The DUF2007 domain-containing protein from Methylophaga posed a problem of mixed chemistry. At the site considered here, hydrophobic side chains lay among charged ones across helices, strands and loops, so an antibody had to cover greasy surface without leaving polar groups buried and unpaired.

Target sequence: MEIIFAGNTLLEAHIISGLLTANDIANHVSGHYLQGAVGDLPATDFAHVLIHDLADKDLALQLIEDYETGRLALTTPDSG

Starting antibody Fv: VH: QVQLQESGPGLVKPSETLSLTCTVSGFDHTFISVHWVRQAPGKGLEWLGVITFSSYTDYNTPFTSRLTISVDTSKNQFSLKLSSVTAADTAVYYCARAFNLGFSHWGQGTLVTVSS VL: EIVLTQSPDFQSVTPKEKVTITCRASQSVSNNLHWYQQKPDQSPKLLIKHTSLSISGIPSRFSGSGSGTDFTLTINSLEAEDAATYYCQQSGSLVLTFGQGTKLEIK

Structure prediction before any mutation:
């Protein structure tokens, strides 16, 4: 298994995991959470997506990059 | 699209605190982290640290006692404070956005000179 | 901490030539190595991610290869606008680190 994506939040990692799953790439999300405090629950450490088969590595990286490129192209210009 | 812009004083006295702000626009802030990278004149790039929009931070080892990176989510502003500065802290300071830990977007950089 | 050592530090090059720049990591980063171009008084610009992954808007003459500890950036037909300083950066481990840079100048 190998880390393919370092997400800034658990949600971002799950979005990427869903993308890979939709393309038949076996994967899972792993992350560390800081001990939670009541009220203020900060995001944990980077959440990782791990692929199970290294043969999927190049395709997974391309899919992740294509996702980001497409997302940025659909984002409205900064209006100030 | 995504834009980052650094701002702050260009001159800081030795032993004082360097304070910078990075303003981010054109992006969904729920998925952003901001990294700070500096470059001394004529030298290479040095990673300082990262903050996520949820305020998780990590710092380069030599800076753990002097560096604070913070975020104001209501203003999409990320701040850097470096205490007890010396001439060795003179550099161009960049804020940058990473995706999968590659720096896809950079601010224009701001020169901070540490001098009496 | 992973130290990245680039070679050469400086190279004077002729347009249309093939140029290679190497980056050696002090320990394996798998394929988590990225390349940037920086022109004078400008911010760095991402060229290649994860060793060899192409970035939209970057000319196809730029390519990357390698794995583990040894990586190469190639410019297959140098253009005058490619005069710049080039940096590698690893993301195999936090703390993130950069190579010392390779400056290309036009003869």
């Amino acid at each position: 298994m190998e880390i393919i994506f370092a997400g800034n939040t658990l949600l971002e990692a799950h979005i990427i995991s869903g993308l890979l799953t939709a393309n038949d790439i076996a994967n899972h999300v792993s992350g560390h959470y800081l001990q939670g405090a009541v009220g203020d629950l900060p995001a944990t450490d980077f959440a990782h997506v791990l692929i199970h088969d290294l043969a999927d590595k190049d395709l997974a990286l391309q899919l992740i990059e294509d996702y980001e490129t497409g997302r940025l192209a659909l984002t409205t210009p900064d209006s100030g | 699209q995504v834009q980052l812009q650094e701002s702050g004083p260009g001159l800081v006295k030795p032993s004082e605190t360097l304070s910078l702000t990075c303003t981010v626009s054109g992006f969904d802030h729920t998925f952003i982290s901001v990294h700070w990278v500096r470059q001394a004149p004529g030298k290479g790039l040095e990673w300082l640290g990262v903050i996520t929009f949820s305020s998780y931070t990590d710092y380069n080892t030599p800076f753990t006692s002097r560096l604070t990176i913070s975020v104001d989510t209501s203003k999409n502003q990320f701040s850097l404070k470096l205490s007890s500065v010396t001439a060795a802290d003179t550099a161009v300071y960049y804020c940058a956005r990473a995706f999968n830990l590659g720096f896809s977007h950079w601010g224009q950089g701001t020169l901070v000179t540490v001098s009496s | 901490e992973i130290v990245l050592t680039q070679s050469p530090d400086f190279q004077s090059v002729t347009p249309k030539e093939k140029v290679t720049i190497t980056c050696r990591a002090s320990q394996s980063v798998s394929n988590n190595l990225h390349w940037y171009q920086q022109k004078p008084d400008q911010s760095p610009k991402l060229l290649i991610k994860h060793t060899s992954l192409s970035i939209s808007g970057i000319p196809s003459r730029f390519s990357g290869s390698g794995s583990g500890t040894d990586f190469t950036l190639t410019i297959n037909s140098l253009e005058a606008e490619d005069a710049a300083t080039y940096y590698c950066q690893q993301s195999g481990s936090l703390v993130l680190t950069f190579g010392q840079g390779t400056k290309l100048e036009i003869k």

All structures were computational models of the complex, and all binding outcomes were predictions drawn from them, not measurements. Residues are numbered sequentially along each chain.

In the starting design, the heavy-chain CDR-H3 loop laid Phe99 and Leu101 against the target, while its Asn100 hydrogen-bonded to the backbone of target Ile4 and Ala6. Heavy-chain Arg97 and light-chain Lys49 formed salt bridges with target Glu68 and Glu65, respectively. Each mutant was built on and compared with the baseline, the best design up to that point.

Heavy-chain V50L+F99L with light-chain S56D, when placed in the baseline, shifted predicted binding very unfavorably. Phe99 had packed against target Phe5, Ile64 and Glu68, whereas Val50 in CDR-H2 and Ser56 in CDR-L2 had only grazed target Phe46 and Thr69, respectively. The mutant could not be placed reliably on the target. Loss of the ring was a plausible cause, but three simultaneous substitutions could not be judged separately.

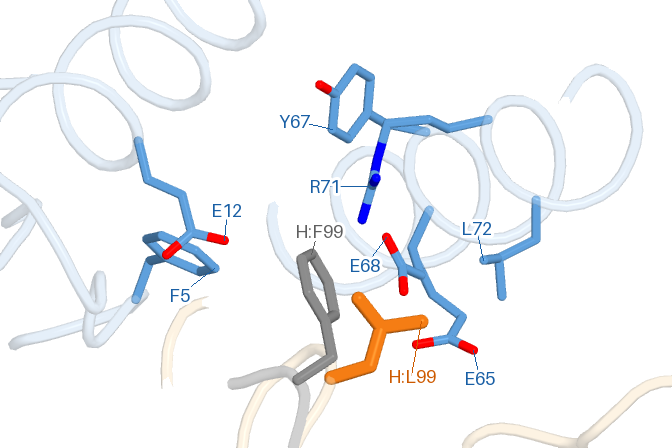
Heavy-chain F99L laid onto the baseline pose, with the old side chain gray, the new one orange and target residues, including Phe5, Tyr67 and Glu68, blue. The close-ups each come from a single predicted structure, whose polar contacts are dashed; the text follows the consensus of the predictions, so the two can differ.

Against the target, heavy-chain L101V made for a far worse predicted binder. Leu101 had rested on target Ala6 and Phe46, and with valine no dependable binding mode emerged. Valine is also hydrophobic, but it is shorter and branches closer to the backbone, which suggested that reach and shape mattered here.

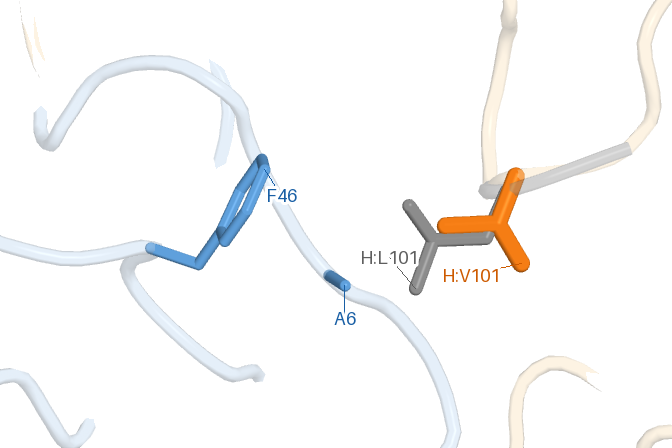
Heavy-chain L101V laid onto the baseline pose, beside target Ala6 and Phe46.

The binder with heavy-chain F99N was predicted to be a far weaker hit than the baseline. A small polar amide replaced the ring that had lain against target Phe5, Ile64 and Glu68, and the modelled complex became uncertain. Asparagine was probably a poor match for this largely nonpolar patch.

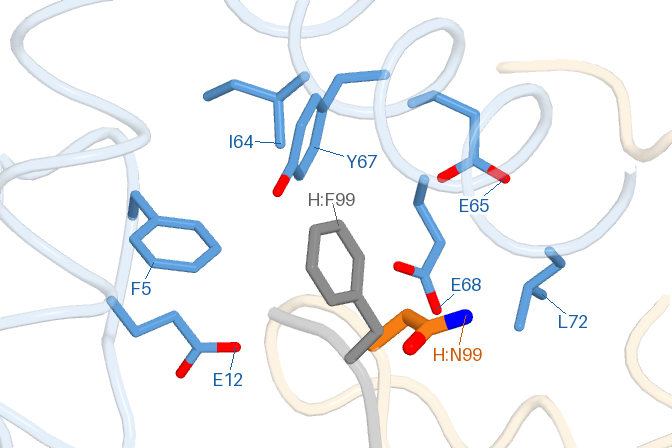
Heavy-chain F99N laid onto the baseline pose, near target Phe5, Ile64 and Glu68.

Introduced into the binder, light-chain N31W gave a greatly improved predicted affinity and was carried forward. Asn31 in CDR-L1 had touched and hydrogen-bonded to target Lys57, whereas tryptophan spread across target Glu2, Ile4, Leu54 and Lys57. That hydrogen bond disappeared, as did those from light-chain Ser30 to Glu2 and Lys57. Broad packing apparently outweighed polar bonds for which water can compete.

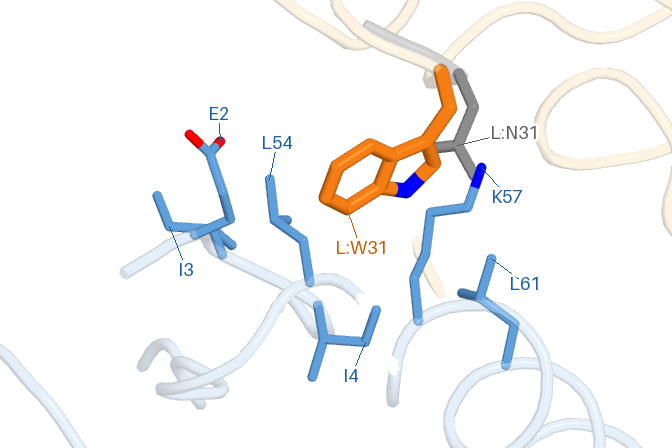
Light-chain N31W among target Glu2, Ile4, Leu54 and Lys57.

Heavy-chain D28E, placed in this new baseline, left predicted binding about where it was and was not kept. Neither acid made a persistent target contact from this CDR-H1 position, so the extra length seemingly had nothing to act on.

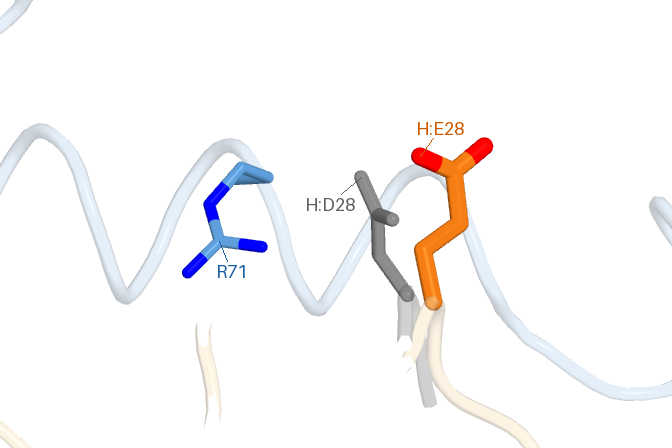
Heavy-chain D28E, shown with target Arg71.

Heavy-chain T30S made for an essentially unchanged binder in the predictions, and the baseline stood. Threonine and serine both just brushed target Thr9 from CDR-H1, suggesting that the lost methyl group had contributed little.

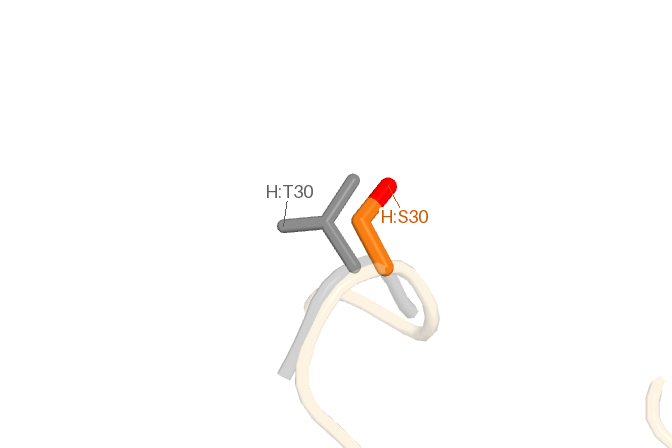
Heavy-chain T30S, with no target residue close enough to be drawn.

With light-chain H50L, the binder was a far weaker computed hit than the baseline. His50 in CDR-L2 had leaned on target Leu61, and the mutant found no convincing placement. Pairing two leucines can look attractive, but the flat shape or polarity of histidine may have supplied something that the contact alone did not reveal.

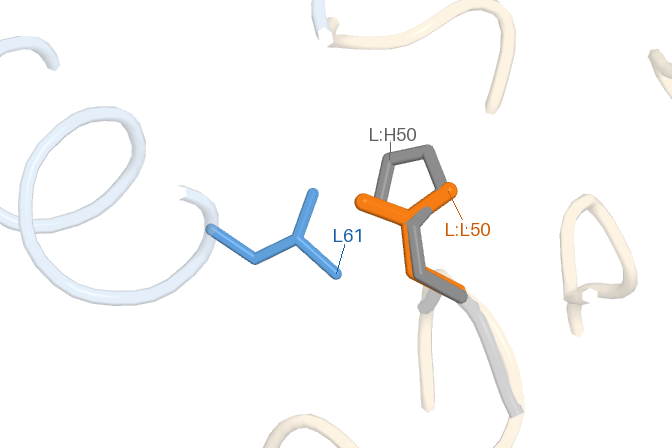
Light-chain H50L laid onto the baseline pose, beside target Leu61.

Introducing heavy-chain F99T severely compromised the predicted affinity. Threonine still met target Glu68 but no longer packed against Phe5 or Ile64, and heavy-chain Tyr56 lost its contact with target Phe46. As with asparagine, a small side chain seemed unable to fill the space between the target's strand and helix.

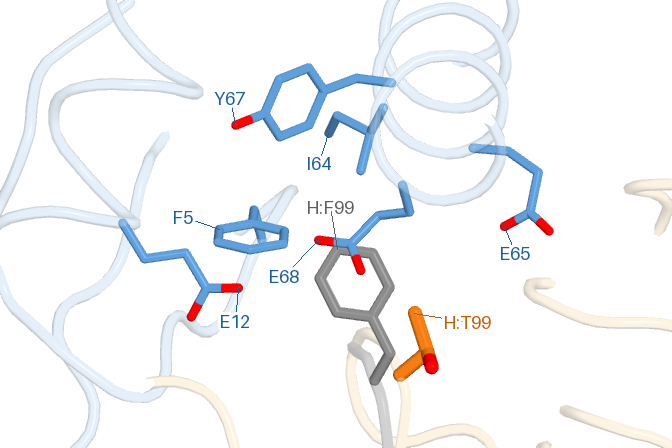
Heavy-chain F99T, shown with target Phe5, Ile64 and Glu68.

Heavy-chain T52D, when placed in the baseline, scarcely moved predicted binding and was set aside. Thr52 in CDR-H2 had skimmed target Asn8, Thr44 and Phe46, while aspartate skimmed only Asn8. Such marginal contacts appeared cheap to lose.

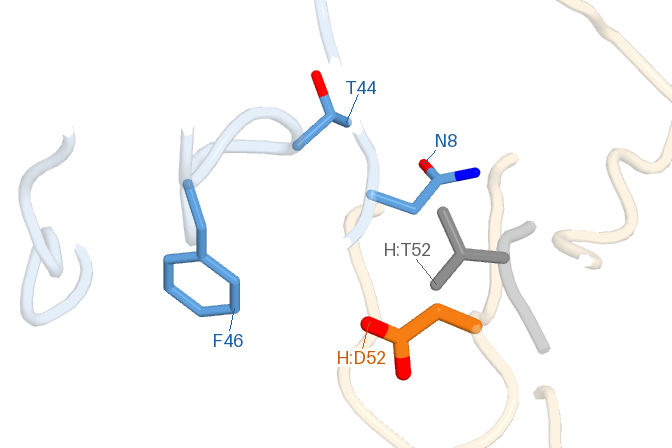
Heavy-chain T52D near target Asn8, Thr44 and Phe46.

Against the target, heavy-chain F31K made for a worse predicted binder. Phe31 in CDR-H1 had covered target Leu11, Glu12, Ile15 and Arg71 while its backbone hydrogen-bonded to Asn8. Lysine retained only a glancing contact with Asn8. It probably gave up the ring's packing with nothing in return, and its positive charge may have been unwelcome near Arg71.

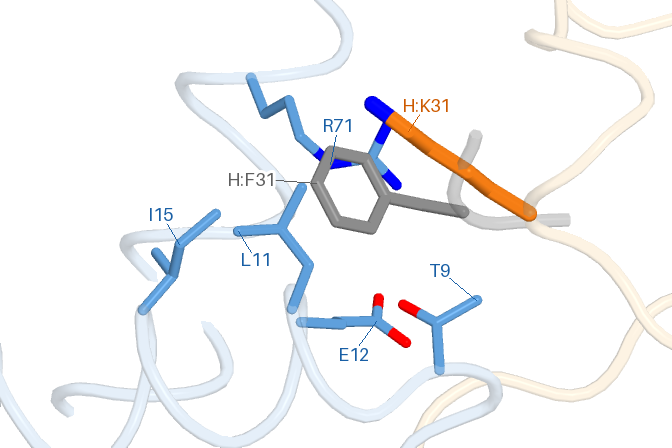
Heavy-chain F31K, shown with target Leu11, Glu12, Ile15 and Arg71.

The binder carrying heavy-chain A98N was modelled as a weaker hit than the baseline. Ala98 in CDR-H3 had lightly touched target Asn8, and asparagine made no lasting target contact. So small a difference did not explain the result, although a larger side chain might have disturbed the loop.

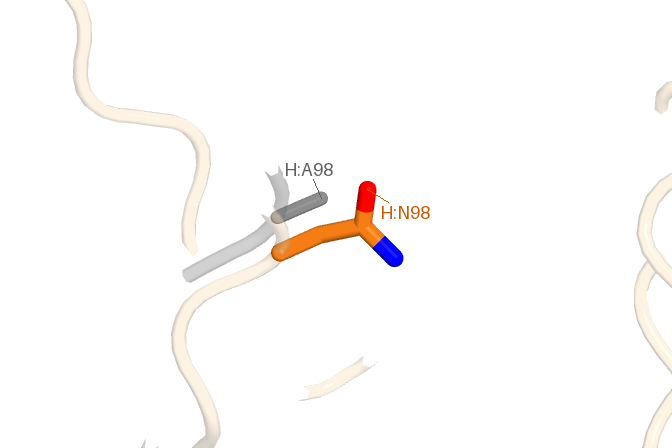
Heavy-chain A98N, with no target residue near enough to appear.

Introduced into the binder, heavy-chain F99Y roughly conserved the predicted affinity and was not adopted. Tyrosine preserved the packing against target Phe5, Ile64 and Glu68 and added a hydrogen bond to the Ile64 backbone. Set beside the smaller replacements, this pointed to the aromatic ring as the important feature, since the added bond brought no evident gain.

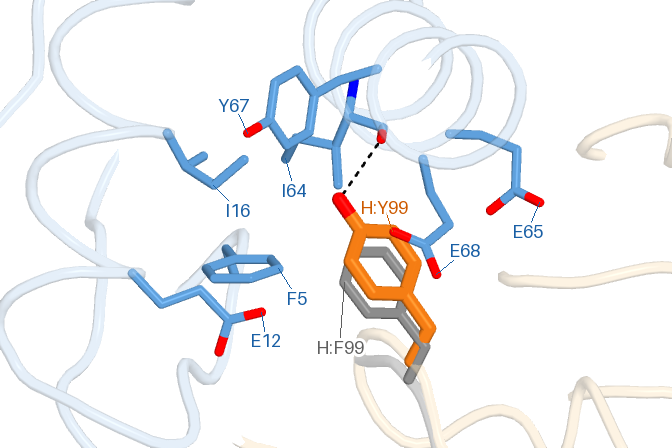
Heavy-chain F99Y among target Phe5, Ile16, Ile64 and Glu68.

Heavy-chain F31D+Y56R+F99W shifted predicted binding favorably, and this mutant became the baseline. Asp31 kept the backbone hydrogen bond to target Asn8 and traded much of the former packing for a salt bridge with Arg71, though it sat against the like-charged Glu12. In CDR-H2, where Tyr56 had lain on target Thr44 and Phe46, Arg56 stretched along Leu41, Pro42, Ala43 and Phe46 and hydrogen-bonded to the backbones of Asn8 and Pro42. Heavy-chain Thr52 and Asp58 also gained contact with target Ala43, the latter bonding to its backbone.

Heavy-chain Trp99 retained the phenylalanine's partners, added target Glu12, Ile16 and Tyr67, and hydrogen-bonded to the Ile64 backbone. Each substitution had a plausible benefit, but none was tested alone, so the credit belonged to the set.

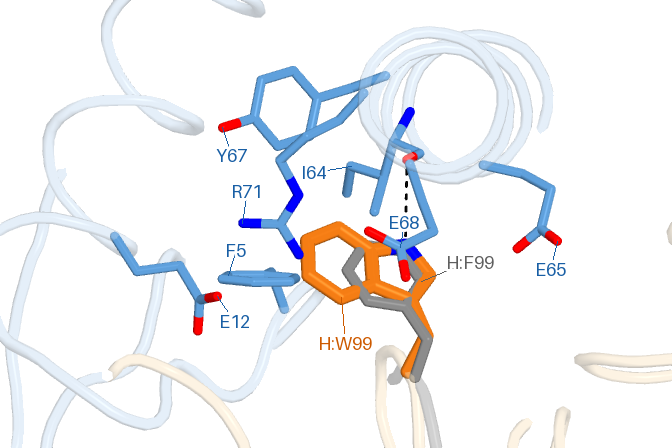
Heavy-chain F99W among target Phe5, Glu12, Ile64, Tyr67 and Glu68.

Light-chain W31E made for a far worse predicted binder. Trp31 had covered target Glu2, Ile4, Leu54 and Lys57, and with glutamate the antibody had no trustworthy position. A salt bridge to Lys57 was conceivable, but the substitution removed a broad nonpolar face and risked repulsion from Glu2. This supported the view that packing was what the position rewarded.

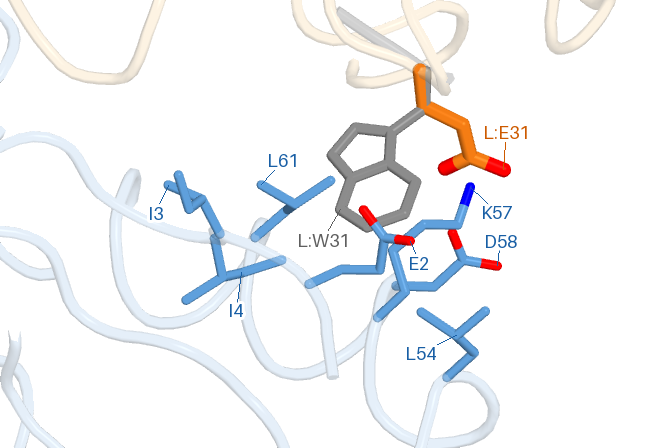
Light-chain W31E laid onto the baseline pose, near target Glu2, Ile4, Leu54 and Lys57.

The binder with heavy-chain D31S+T52I and light-chain L53W was predicted to be a far weaker hit than the baseline. Ser31 reduced the salt bridge with target Arg71 to a hydrogen bond, and Ile52 met target Asn8 and Phe46 instead of Ala43. Trp53 in CDR-L2 added target Asp58 to the leucine's contacts with Leu61, Gln62 and Glu65.

The antibody also shifted on the target. Heavy-chain Phe53 and Arg56 picked up target Thr9 and Asp45, respectively, but Arg56 lost its hydrogen bonds to the target backbone and its contact with Leu41, while heavy-chain Asp58 approached the like-charged Asp45. The added packing seemingly failed to repay the disruption around CDR-H2, though no single substitution could be blamed.

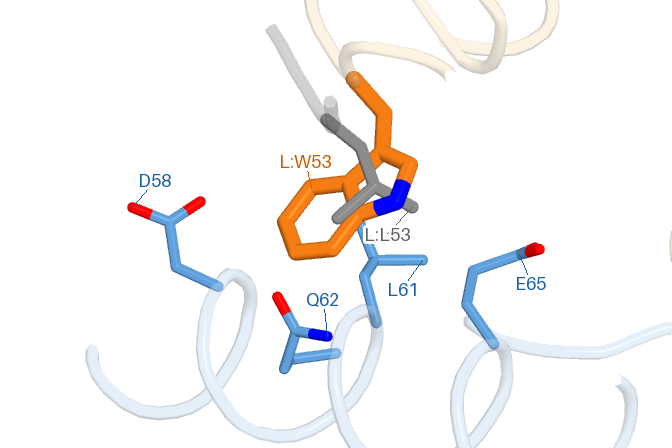
Light-chain L53W beside target Asp58, Leu61, Gln62 and Glu65.

The best design overall combined light-chain N31W with heavy-chain F31D+Y56R+F99W. It was predicted to bind far better than the start, with moderate confidence in its modelled interface.

Final sequence: VH: QVQLQESGPGLVKPSETLSLTCTVSGFDHTDISVHWVRQAPGKGLEWLGVITFSSRTDYNTPFTSRLTISVDTSKNQFSLKLSSVTAADTAVYYCARAWNLGFSHWGQGTLVTVSS VL: EIVLTQSPDFQSVTPKEKVTITCRASQSVSWNLHWYQQKPDQSPKLLIKHTSLSISGIPSRFSGSGSGTDFTLTINSLEAEDAATYYCQQSGSLVLTFGQGTKLEIK

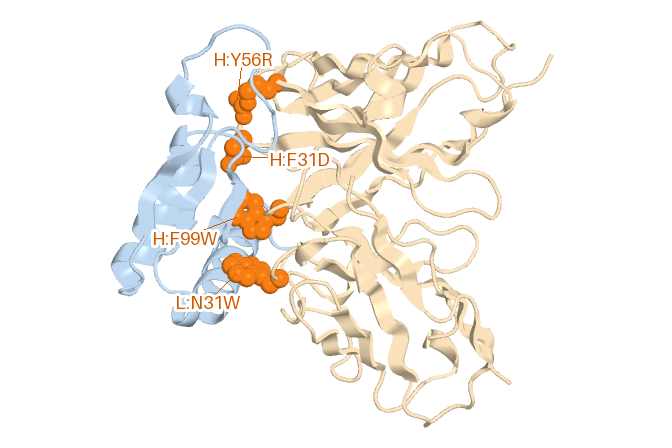
The whole final complex, with the target pale blue, the binder pale orange and the side chains that differ from the start as orange spheres.

Taken together, the predictions favored aromatic anchors: tryptophan at light-chain position 31, over target Ile4 and Leu54, and a ring at heavy-chain position 99, against target Phe5 and Ile64. Phenylalanine and tyrosine were comparable at the latter, and tryptophan did well in company with heavy-chain Asp31, facing target Arg71, and heavy-chain Arg56, bonding to the target's loop backbones. The predictions also favored keeping heavy-chain Leu101 and Ala98 and light-chain His50. The hydrogen bonds of heavy-chain Asn100 and the salt bridges of heavy-chain Arg97 and light-chain Lys49 persisted but were never tested.

Modest substitutions at the fringe, at heavy-chain positions 28, 30 and 52, made little computed difference. The changes to avoid were small or nonaromatic replacements for the anchors, lysine at heavy-chain position 31, and swaps that offered hydrophobicity in a different shape, such as valine for heavy-chain Leu101 or leucine for light-chain His50.